# Mutating a nanobody against a Burkholderia PAAR protein

Our target was a PAAR domain-containing protein from Burkholderia contaminans.

Target sequence: MQDIVCEGDMTDHGGVVMQGFANSDLNGRKIAGLGHLVSCPKCKGVFPIAEGSPSYDIDGVPVALHNMKTSCGASLIAGGSHGSVG

Starting nanobody, numbered sequentially along its chain: QVQLVESGGGSVQAGGSLRLSCAASGNVRLLKSMGWFRQGPGKEREGVASIILRDGSTYYTDSVKGRFTISQDNAKNTIYLQMNSLKPEDTAMYFCAGLAVNVYGPLEPNHYLYWGRGTQVTVSS

Modelled complex:
Amino acid sequence: MQDIVCEGDMTDHGGVVMQGFANSDLNGRKIAGLGHLVSCPKCKGVFPIAEGSPSYDIDGVPVALHNMKTSCGASLIAGGSHGSVG
Amino acid sequence: QVQLVESGGGSVQAGGSLRLSCAASGNVRLLKSMGWFRQGPGKEREGVASIILRDGSTYYTDSVKGRFTISQDNAKNTIYLQMNSLKPEDTAMYFCAGLAVNVYGPLEPNHYLYWGRGTQVTVSS
Repeated sequence: MQDIVCEGDMTDHGGVVMQGFANSDLNGRKIAGLGHLVSCPKCKGVFPIAEGSPSYDIDGVPVALHNMKTSCGASLIAGGSHGSVG
Repeated sequence: QVQLVESGGGSVQAGGSLRLSCAASGNVRLLKSMGWFRQGPGKEREGVASIILRDGSTYYTDSVKGRFTISQDNAKNTIYLQMNSLKPEDTAMYFCAGLAVNVYGPLEPNHYLYWGRGTQVTVSS
């Protein structure tokens, strides 16, 4: 079981998830998915989430889960109170 | 999973024209925009042109405005780059790229998730 990543969650590079689905949230924070942008101070830029759930999507876009990677190689850290899939 | 395949590259004399194509396959419904990027010898990859697939809005880097035109054929999941009045400085590997979300920087390479292998364009004097 893996926790859902939302806008505002951090990465192991010290980055922050900057985007999520406009109309799909958990506890007031937008759910993040494949392609949503993540800041990265280590890699000095903004990079998309590069992985998503094989089973759960919103409008055809896979939902991002804990430990999935951004395109710069950072691992997403779910905040733990968002809910989970699996 | 989206795959992007470029074609149409080649060699041409300065002042000539080329038309690049990029066909998307796989889960193409994920794509919100597509674009063309290029990397010349010893240079960083730069945005050339991009298009928002839903509404056809286009973006161009300054050095190609008036010479290059990006377009789309949604029935074929394909975008094109018509390159006119080519100059030697347009020589580069040209890459097709795709984006799955709303864009903040439509010509920023780091924002694009899907990439083709590239097609070489060489413009001789």

Every structure and binding outcome here was computed rather than measured in an experiment.

## Candidate 1: V103A and H111I

We began in the binder's CDR3 loop with V103A and H111I. V103 had no lasting contact with the target, while H111 rested against the target's L37 and V46.

Per the model, the pair probably left recognition of the target intact, and the starting sequence remained the best design so far. I111 kept the histidine's partners, and A103 just brushed the target's L37. That hydrophobic patch seemed to accept an aliphatic side chain about as readily as an imidazole ring.

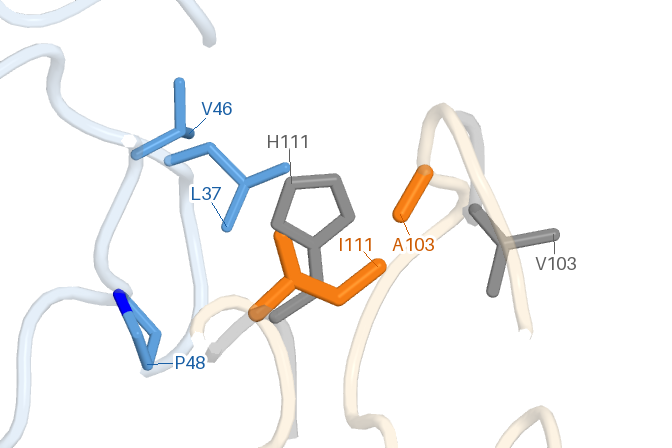
H111I and V103A, with old side chains in gray, new ones in orange, and target residues L37, V46 and P48 in blue. Dashes in these pictures mark polar contacts in a single prediction; the text counts only contacts that most of the models share.

## Candidate 2: L30I and V101L

Next came L30I in CDR1 and V101L in CDR3. L30 grazed the target's L34, G60, V61 and P62, and V101 sat against its G35 and H36.

Predicted affinity for this pair was compromised, and we kept neither mutation. The model could no longer place the binder reliably. Both swaps preserved hydrophobicity, so shape was the likelier problem, though either position could have been responsible.

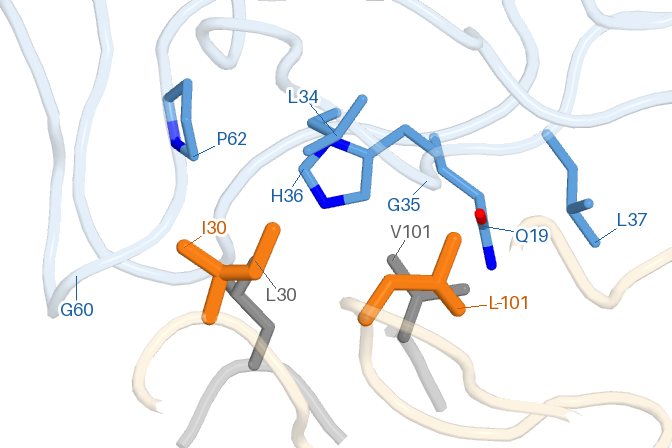
V101L and L30I, with target residues including L34, G35, H36, G60 and P62.

## Candidate 3: N110L

Here we had a single CDR3 mutation, N110L, at an asparagine that lay against the target's F47.

When introduced into this binder, N110L impaired predicted binding, so the asparagine stayed. No dependable arrangement of the complex emerged. You might have expected leucine to suit an aromatic neighbor, but the flat, polar amide may have fitted the ring or supported the loop in a way that leucine could not.

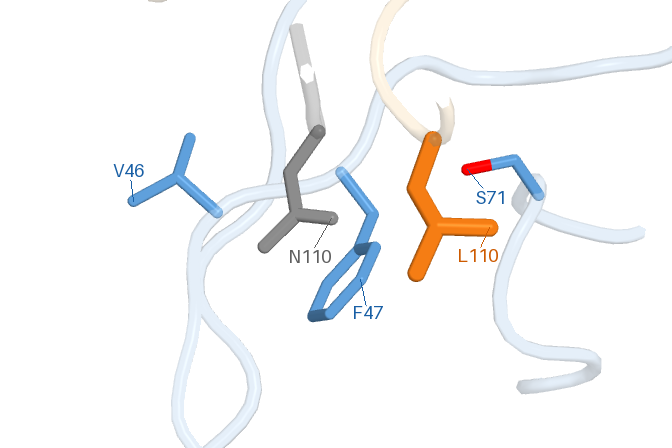
N110L, with target residues V46, F47 and S71.

## Candidate 4: V101I and Y114F

This candidate combined V101I and Y114F in CDR3. V101 leaned on the target's G35 and H36, while Y114 only skimmed its L34.

Our model suggested that the pair did not appreciably affect recognition, and it was not carried forward. I101 met the target's H36 and V61, and F114 made no persistent contact. Isoleucine branches at the beta carbon, as valine does, which may explain why it was tolerated.

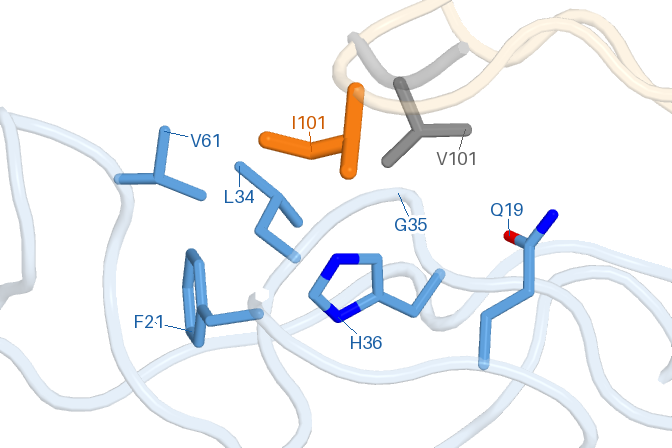
V101I, with target residues including G35, H36 and V61.

## Candidate 5: N110Y and L113I

Then came N110Y and L113I, again in CDR3. N110 contacted the target's F47, and L113 nestled among its L34, P48 and A50.

In this variant, the modelled bond with the target was weaker than in the best design so far, and we dropped it. Its position on the target was uncertain. Tyrosine may have been too bulky, or isoleucine's branching may have fitted the leucine's site poorly.

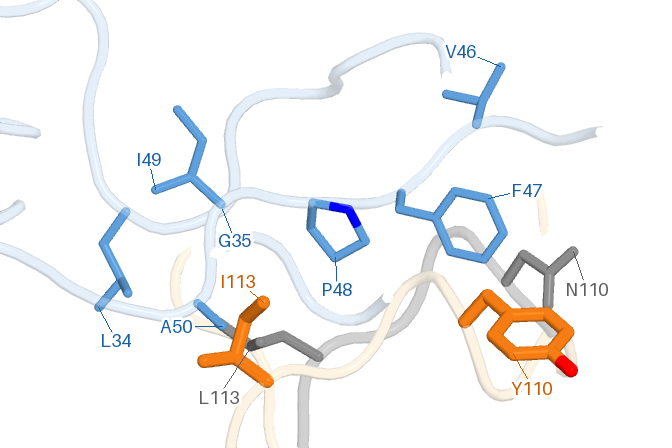
L113I and N110Y, with target residues including L34, F47, P48 and A50.

## Candidate 6: L30V, A100K and V101D

L30V in CDR1 arrived with A100K and V101D in CDR3. L30 lightly touched the target's L34, G60, V61 and P62. A100 just reached its L34 and G35, and V101 pressed on its G35 and H36.

By prediction, the trio likely disfavored complex formation, and it was set aside. There was no trustworthy pose to inspect. Charged groups are costly to strip of water, and these target neighbors offered little obvious compensation, although the shortened residue 30 could also have mattered.

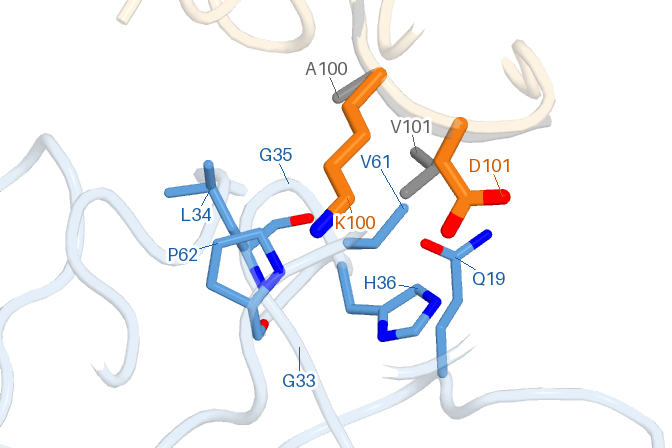
V101D and A100K laid onto the earlier design's pose, with target residues including L34, G35 and H36.

## Candidate 7: A100L, V103A and H111I

Now A100L joined V103A and H111I in CDR3. A100 had only glancing contact with the target's L34 and G35, V103 had no regular partner, and H111 lay on the target's L37 and V46.

Per the model, the combination probably enhanced recognition, and it became the best design so far. L100 settled against the target's L34 and G35, I111 held its L37 and V46, and A103 grazed its L37. The binder's V101 also gained packing against the target's Q19 and L37, and the binder's N102 formed a backbone hydrogen bond to that Q19.

Candidate 1 had carried the other two mutations with little effect, so A100L made the difference in this background. Leucine plausibly filled space that alanine had left open, helping to seat the loop.

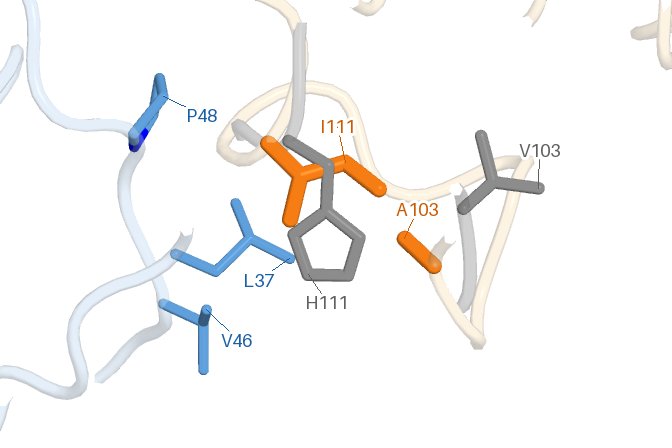
H111I and V103A, with target residues L37, V46 and P48.

## Candidate 8: Y104M and L113I

On that new background came Y104M and L113I in CDR3. Y104 had no sustained target contact, whereas L113 lay against the target's L34, P48 and A50.

Computed affinity was compromised, and neither mutation stayed. M104 found no partner either, and I113 retained the target's L34 and P48 but lost A50. That suggested leucine's shape reached across the patch better, although an indirect effect of the methionine remained possible.

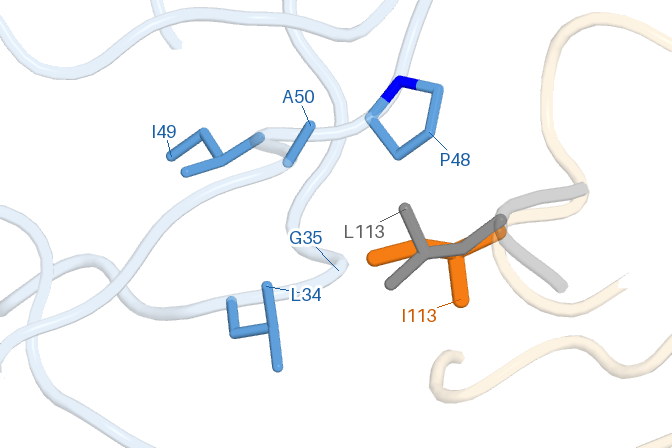
L113I, with target residues including L34, P48 and A50.

## Candidate 9: N110M and I111F

N110M and I111F changed adjacent CDR3 residues. N110 rested on the target's F47, and I111 on its L37 and V46.

When introduced into this binder, the pair severely impaired predicted binding and was discarded. The model found no convincing placement. Losing the asparagine had already been costly in candidate 3, and the phenylalanine may have added crowding.

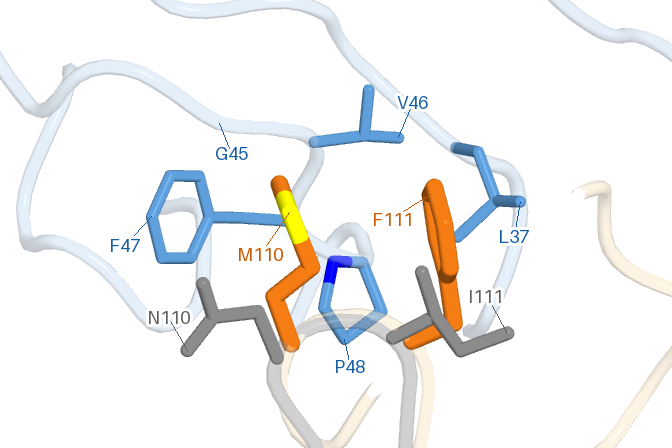
N110M and I111F laid onto the earlier design's pose, with target residues including L37, V46 and F47.

## Candidate 10: V101N and L113D

The next CDR3 pair was V101N and L113D. By now V101 contacted the target's Q19, G35, H36 and L37, while L113 covered its L34, P48 and A50.

Our model suggested that these mutations greatly hindered recognition, so both were left behind. The complex had no reliable geometry. Polar replacements probably sacrificed hydrophobic packing, with aspartate bringing a charge to a nonpolar patch, but we could not apportion the loss.

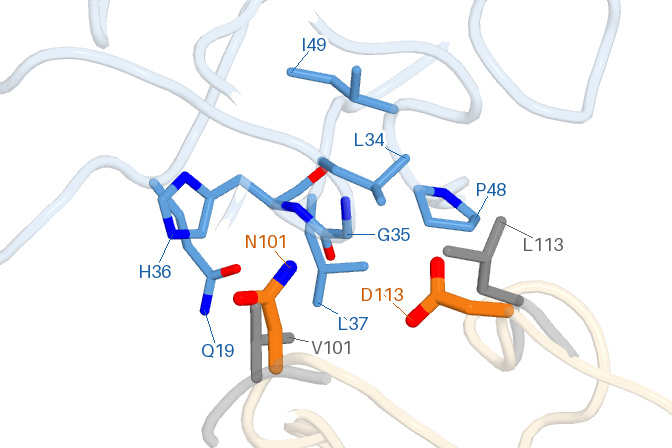
V101N and L113D laid onto the earlier design's pose, with target residues including Q19, L34, H36 and P48.

## Candidate 11: Y104E

Y104E exchanged an aromatic CDR3 residue for an acidic one. The tyrosine had made no consistent contact with the target.

In the Y104E variant, the predicted bond with the target was stronger than in the best design so far, and we carried it forward. The glutamate had no steady partner either, and the binder's V101 lost its packing against the target's G35. The contacts did not explain the gain. Perhaps a charged residue simply suited this part of the loop better.

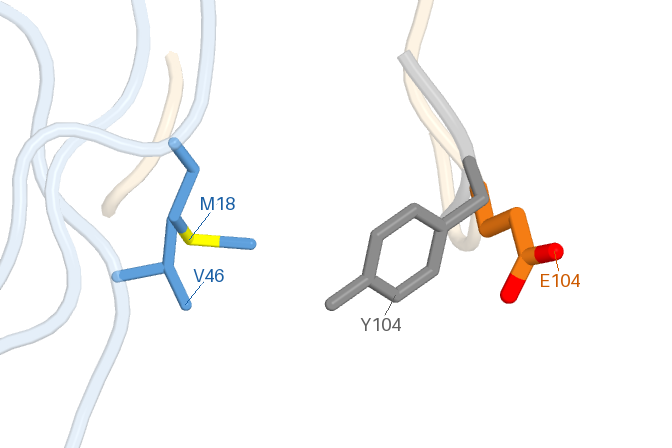
Y104E, with target residues M18 and V46.

## Candidate 12: S33I

Over in CDR1, S33I replaced a small polar residue that did not regularly touch the target.

In the model, S33I likely left complex formation unaffected, and the serine stayed. I33 also lacked a lasting contact, although the binder's L30 now rested against the target's G60. Position 33 was probably too far from the target for the extra hydrophobic bulk to help.

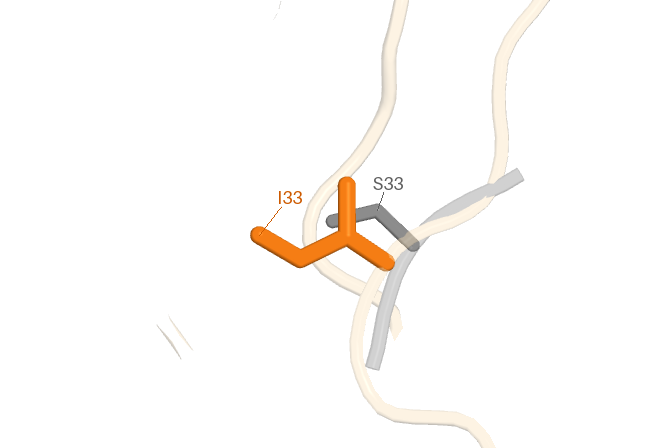
S33I, with no target residue near enough to be drawn.

## Candidate 13: N102D and P106S

Back in CDR3, we had N102D and P106S. N102 made a backbone hydrogen bond to the target's Q19, and P106 had no stable target contact.

Per the model, the pair probably enhanced recognition, and both joined the best design so far. D102 now only brushed the target's Q19, and S106 found no partner, so the contacts offered no explanation. Added negative charge or release of proline's backbone constraint might have helped, but neither was tested separately.

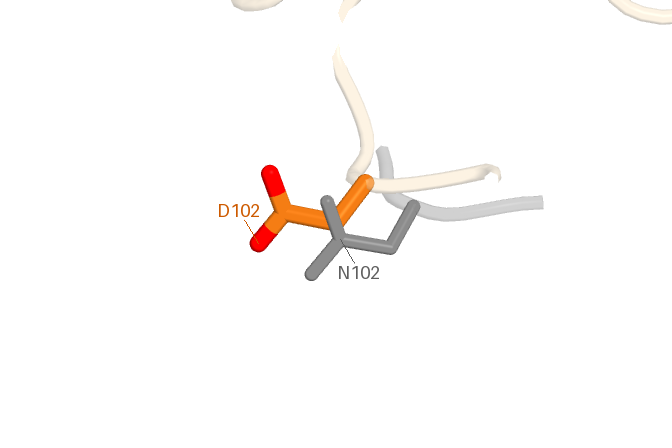
N102D, with no target residue close enough to be shown.

## Candidate 14: V101G

V101G removed a CDR3 side chain that lay against the target's Q19, H36 and L37.

Predicted affinity for V101G was badly compromised, and we kept the valine. G101 formed a backbone-to-backbone hydrogen bond with the target's G35, and the binder's D102 gained a backbone hydrogen bond to the target's Q19. Those bonds apparently could not replace valine's packing, and glycine may also have loosened the loop.

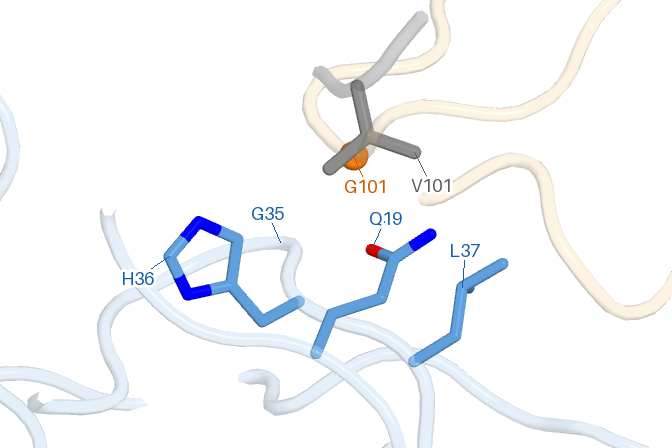
V101G, with target residues Q19, G35, H36 and L37.

## Candidate 15: R29Y, N110F and I111F

This candidate introduced aromatic rings through R29Y in CDR1 and N110F and I111F in CDR3. R29 skimmed the target's D59 and G60, N110 met its F47, and I111 met its L37 and V46.

When introduced into this binder, the trio sharply impaired computed binding and was not retained. No credible docking arrangement remained. As in candidate 9, larger residues at 110 and 111 may have crowded the interface, and losing arginine near the target's acidic D59 could have contributed.

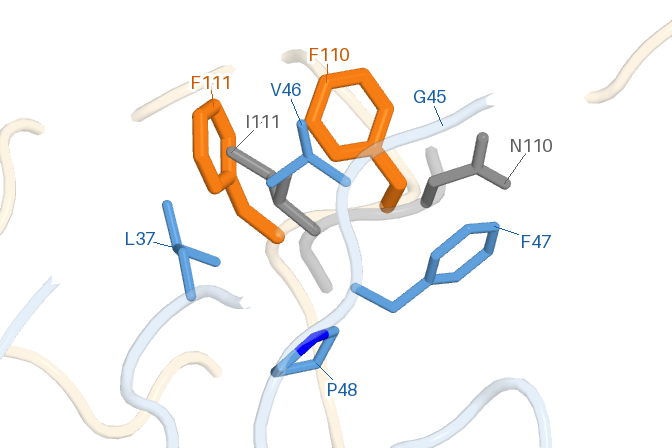
N110F and I111F, with target residues including L37, V46 and F47.

## Candidate 16: L100R, N110R and Y114F

L100R, N110R and Y114F all fell within CDR3. L100 pressed on the target's L34 and G35, N110 lay on its F47, and Y114 grazed its L34.

Our model suggested that the set strongly hindered recognition, and we moved on without it. The binder could not be positioned with any certainty. Since Y114F had been tolerated in candidate 4, the long, charged arginines facing nonpolar surfaces were the likelier cause.

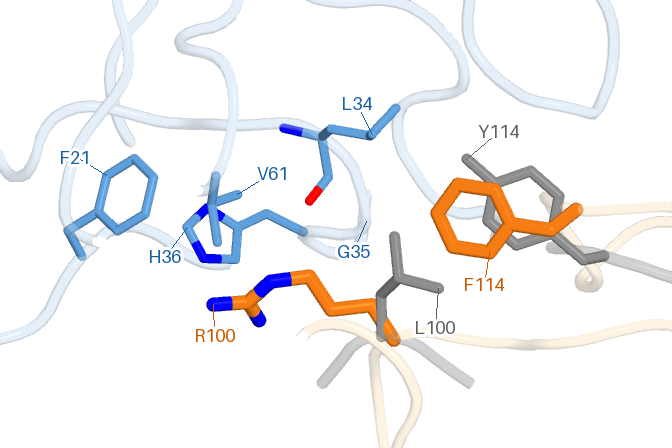
L100R and Y114F, with target residues including L34, G35 and H36.

## Candidate 17: N110F and L113T

Here N110F was paired with L113T in CDR3. The asparagine sat beside the target's F47, and the leucine against its L34, P48 and A50.

In this variant, the modelled bond with the target was far weaker than in the best design so far, so neither mutation was adopted. The pose was too doubtful to read. Threonine may have been too short and polar for its patch, while the loss also fitted the pattern of every other replacement of N110.

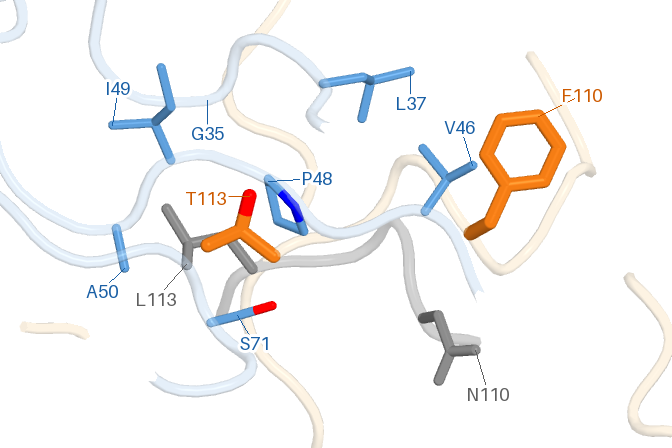
L113T and N110F, with target residues including V46, P48 and A50.

## Candidate 18: V101H

V101H put an imidazole ring at the CDR3 position where valine contacted the target's Q19, H36 and L37.

By prediction, V101H likely disfavored complex formation by a wide margin, and valine stayed. H101 kept the target's Q19 and L37 and hydrogen-bonded to the backbone of its G35, but lost H36. The binder's L30 also gained packing against the target's G60. As with glycine, a new hydrogen bond seemed a poor trade for a compact hydrophobic fit.

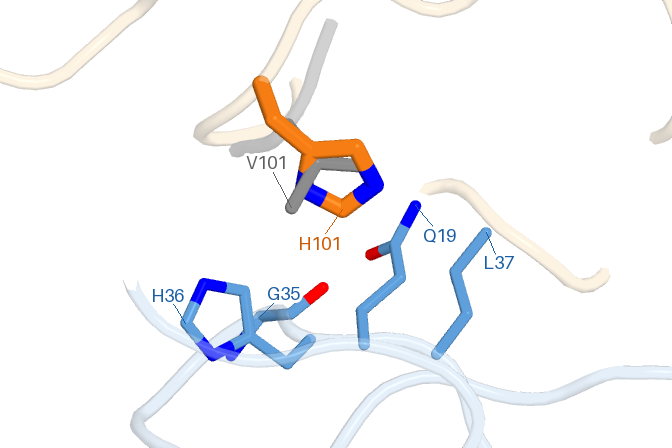
V101H, with target residues Q19, G35, H36 and L37.

## What this target wanted from a binder

The overall best design was candidate 13, carrying A100L, N102D, V103A, Y104E, P106S and H111I. Its predicted binding was far better than that of the starting nanobody, and its interface was modelled with confidence.

Final sequence: QVQLVESGGGSVQAGGSLRLSCAASGNVRLLKSMGWFRQGPGKEREGVASIILRDGSTYYTDSVKGRFTISQDNAKNTIYLQMNSLKPEDTAMYFCAGLLVDAEGSLEPNIYLYWGRGTQVTVSS

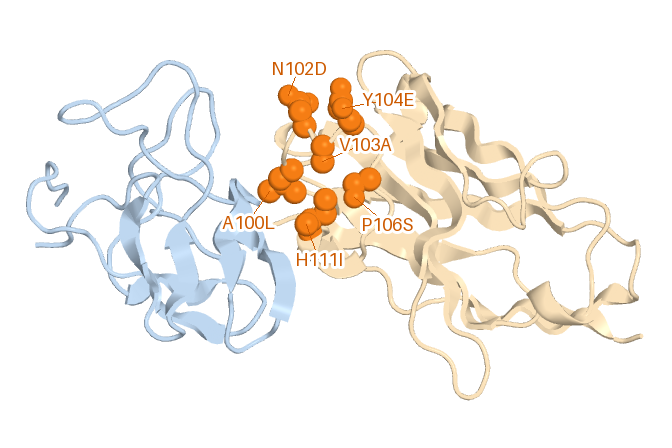
The whole final complex, with the target in pale blue, the binder in pale orange, and side chains that differ from the start as orange spheres.

So what did the predictions favor? Mostly, they favored well-fitted aliphatic side chains in CDR3, supported by the binder's L30 in CDR1 against the target's V61. Leucine at 100 covered the target's L34 and G35 better than alanine did. Position 101 suited a beta-branched hydrophobic residue, with valine meeting the target's Q19, H36 and L37. Isoleucine at 111 lay on the target's L37 and V46, where histidine had also served, and leucine at 113 spanned its L34, P48 and A50.

The exception was the binder's N110, against the target's F47, since every candidate that replaced it fared worse. Outside the packed core, the predictions favored Y104E and the N102D and P106S pair, for reasons the contacts did not reveal.

They argued against glycine or histidine at 101, even with added hydrogen bonds. With less certainty, because those mutations came in groups, they also argued against positive charge at 100, leucine, asparagine or aspartate at 101, phenylalanine at 111, and beta-branched or polar residues at 113.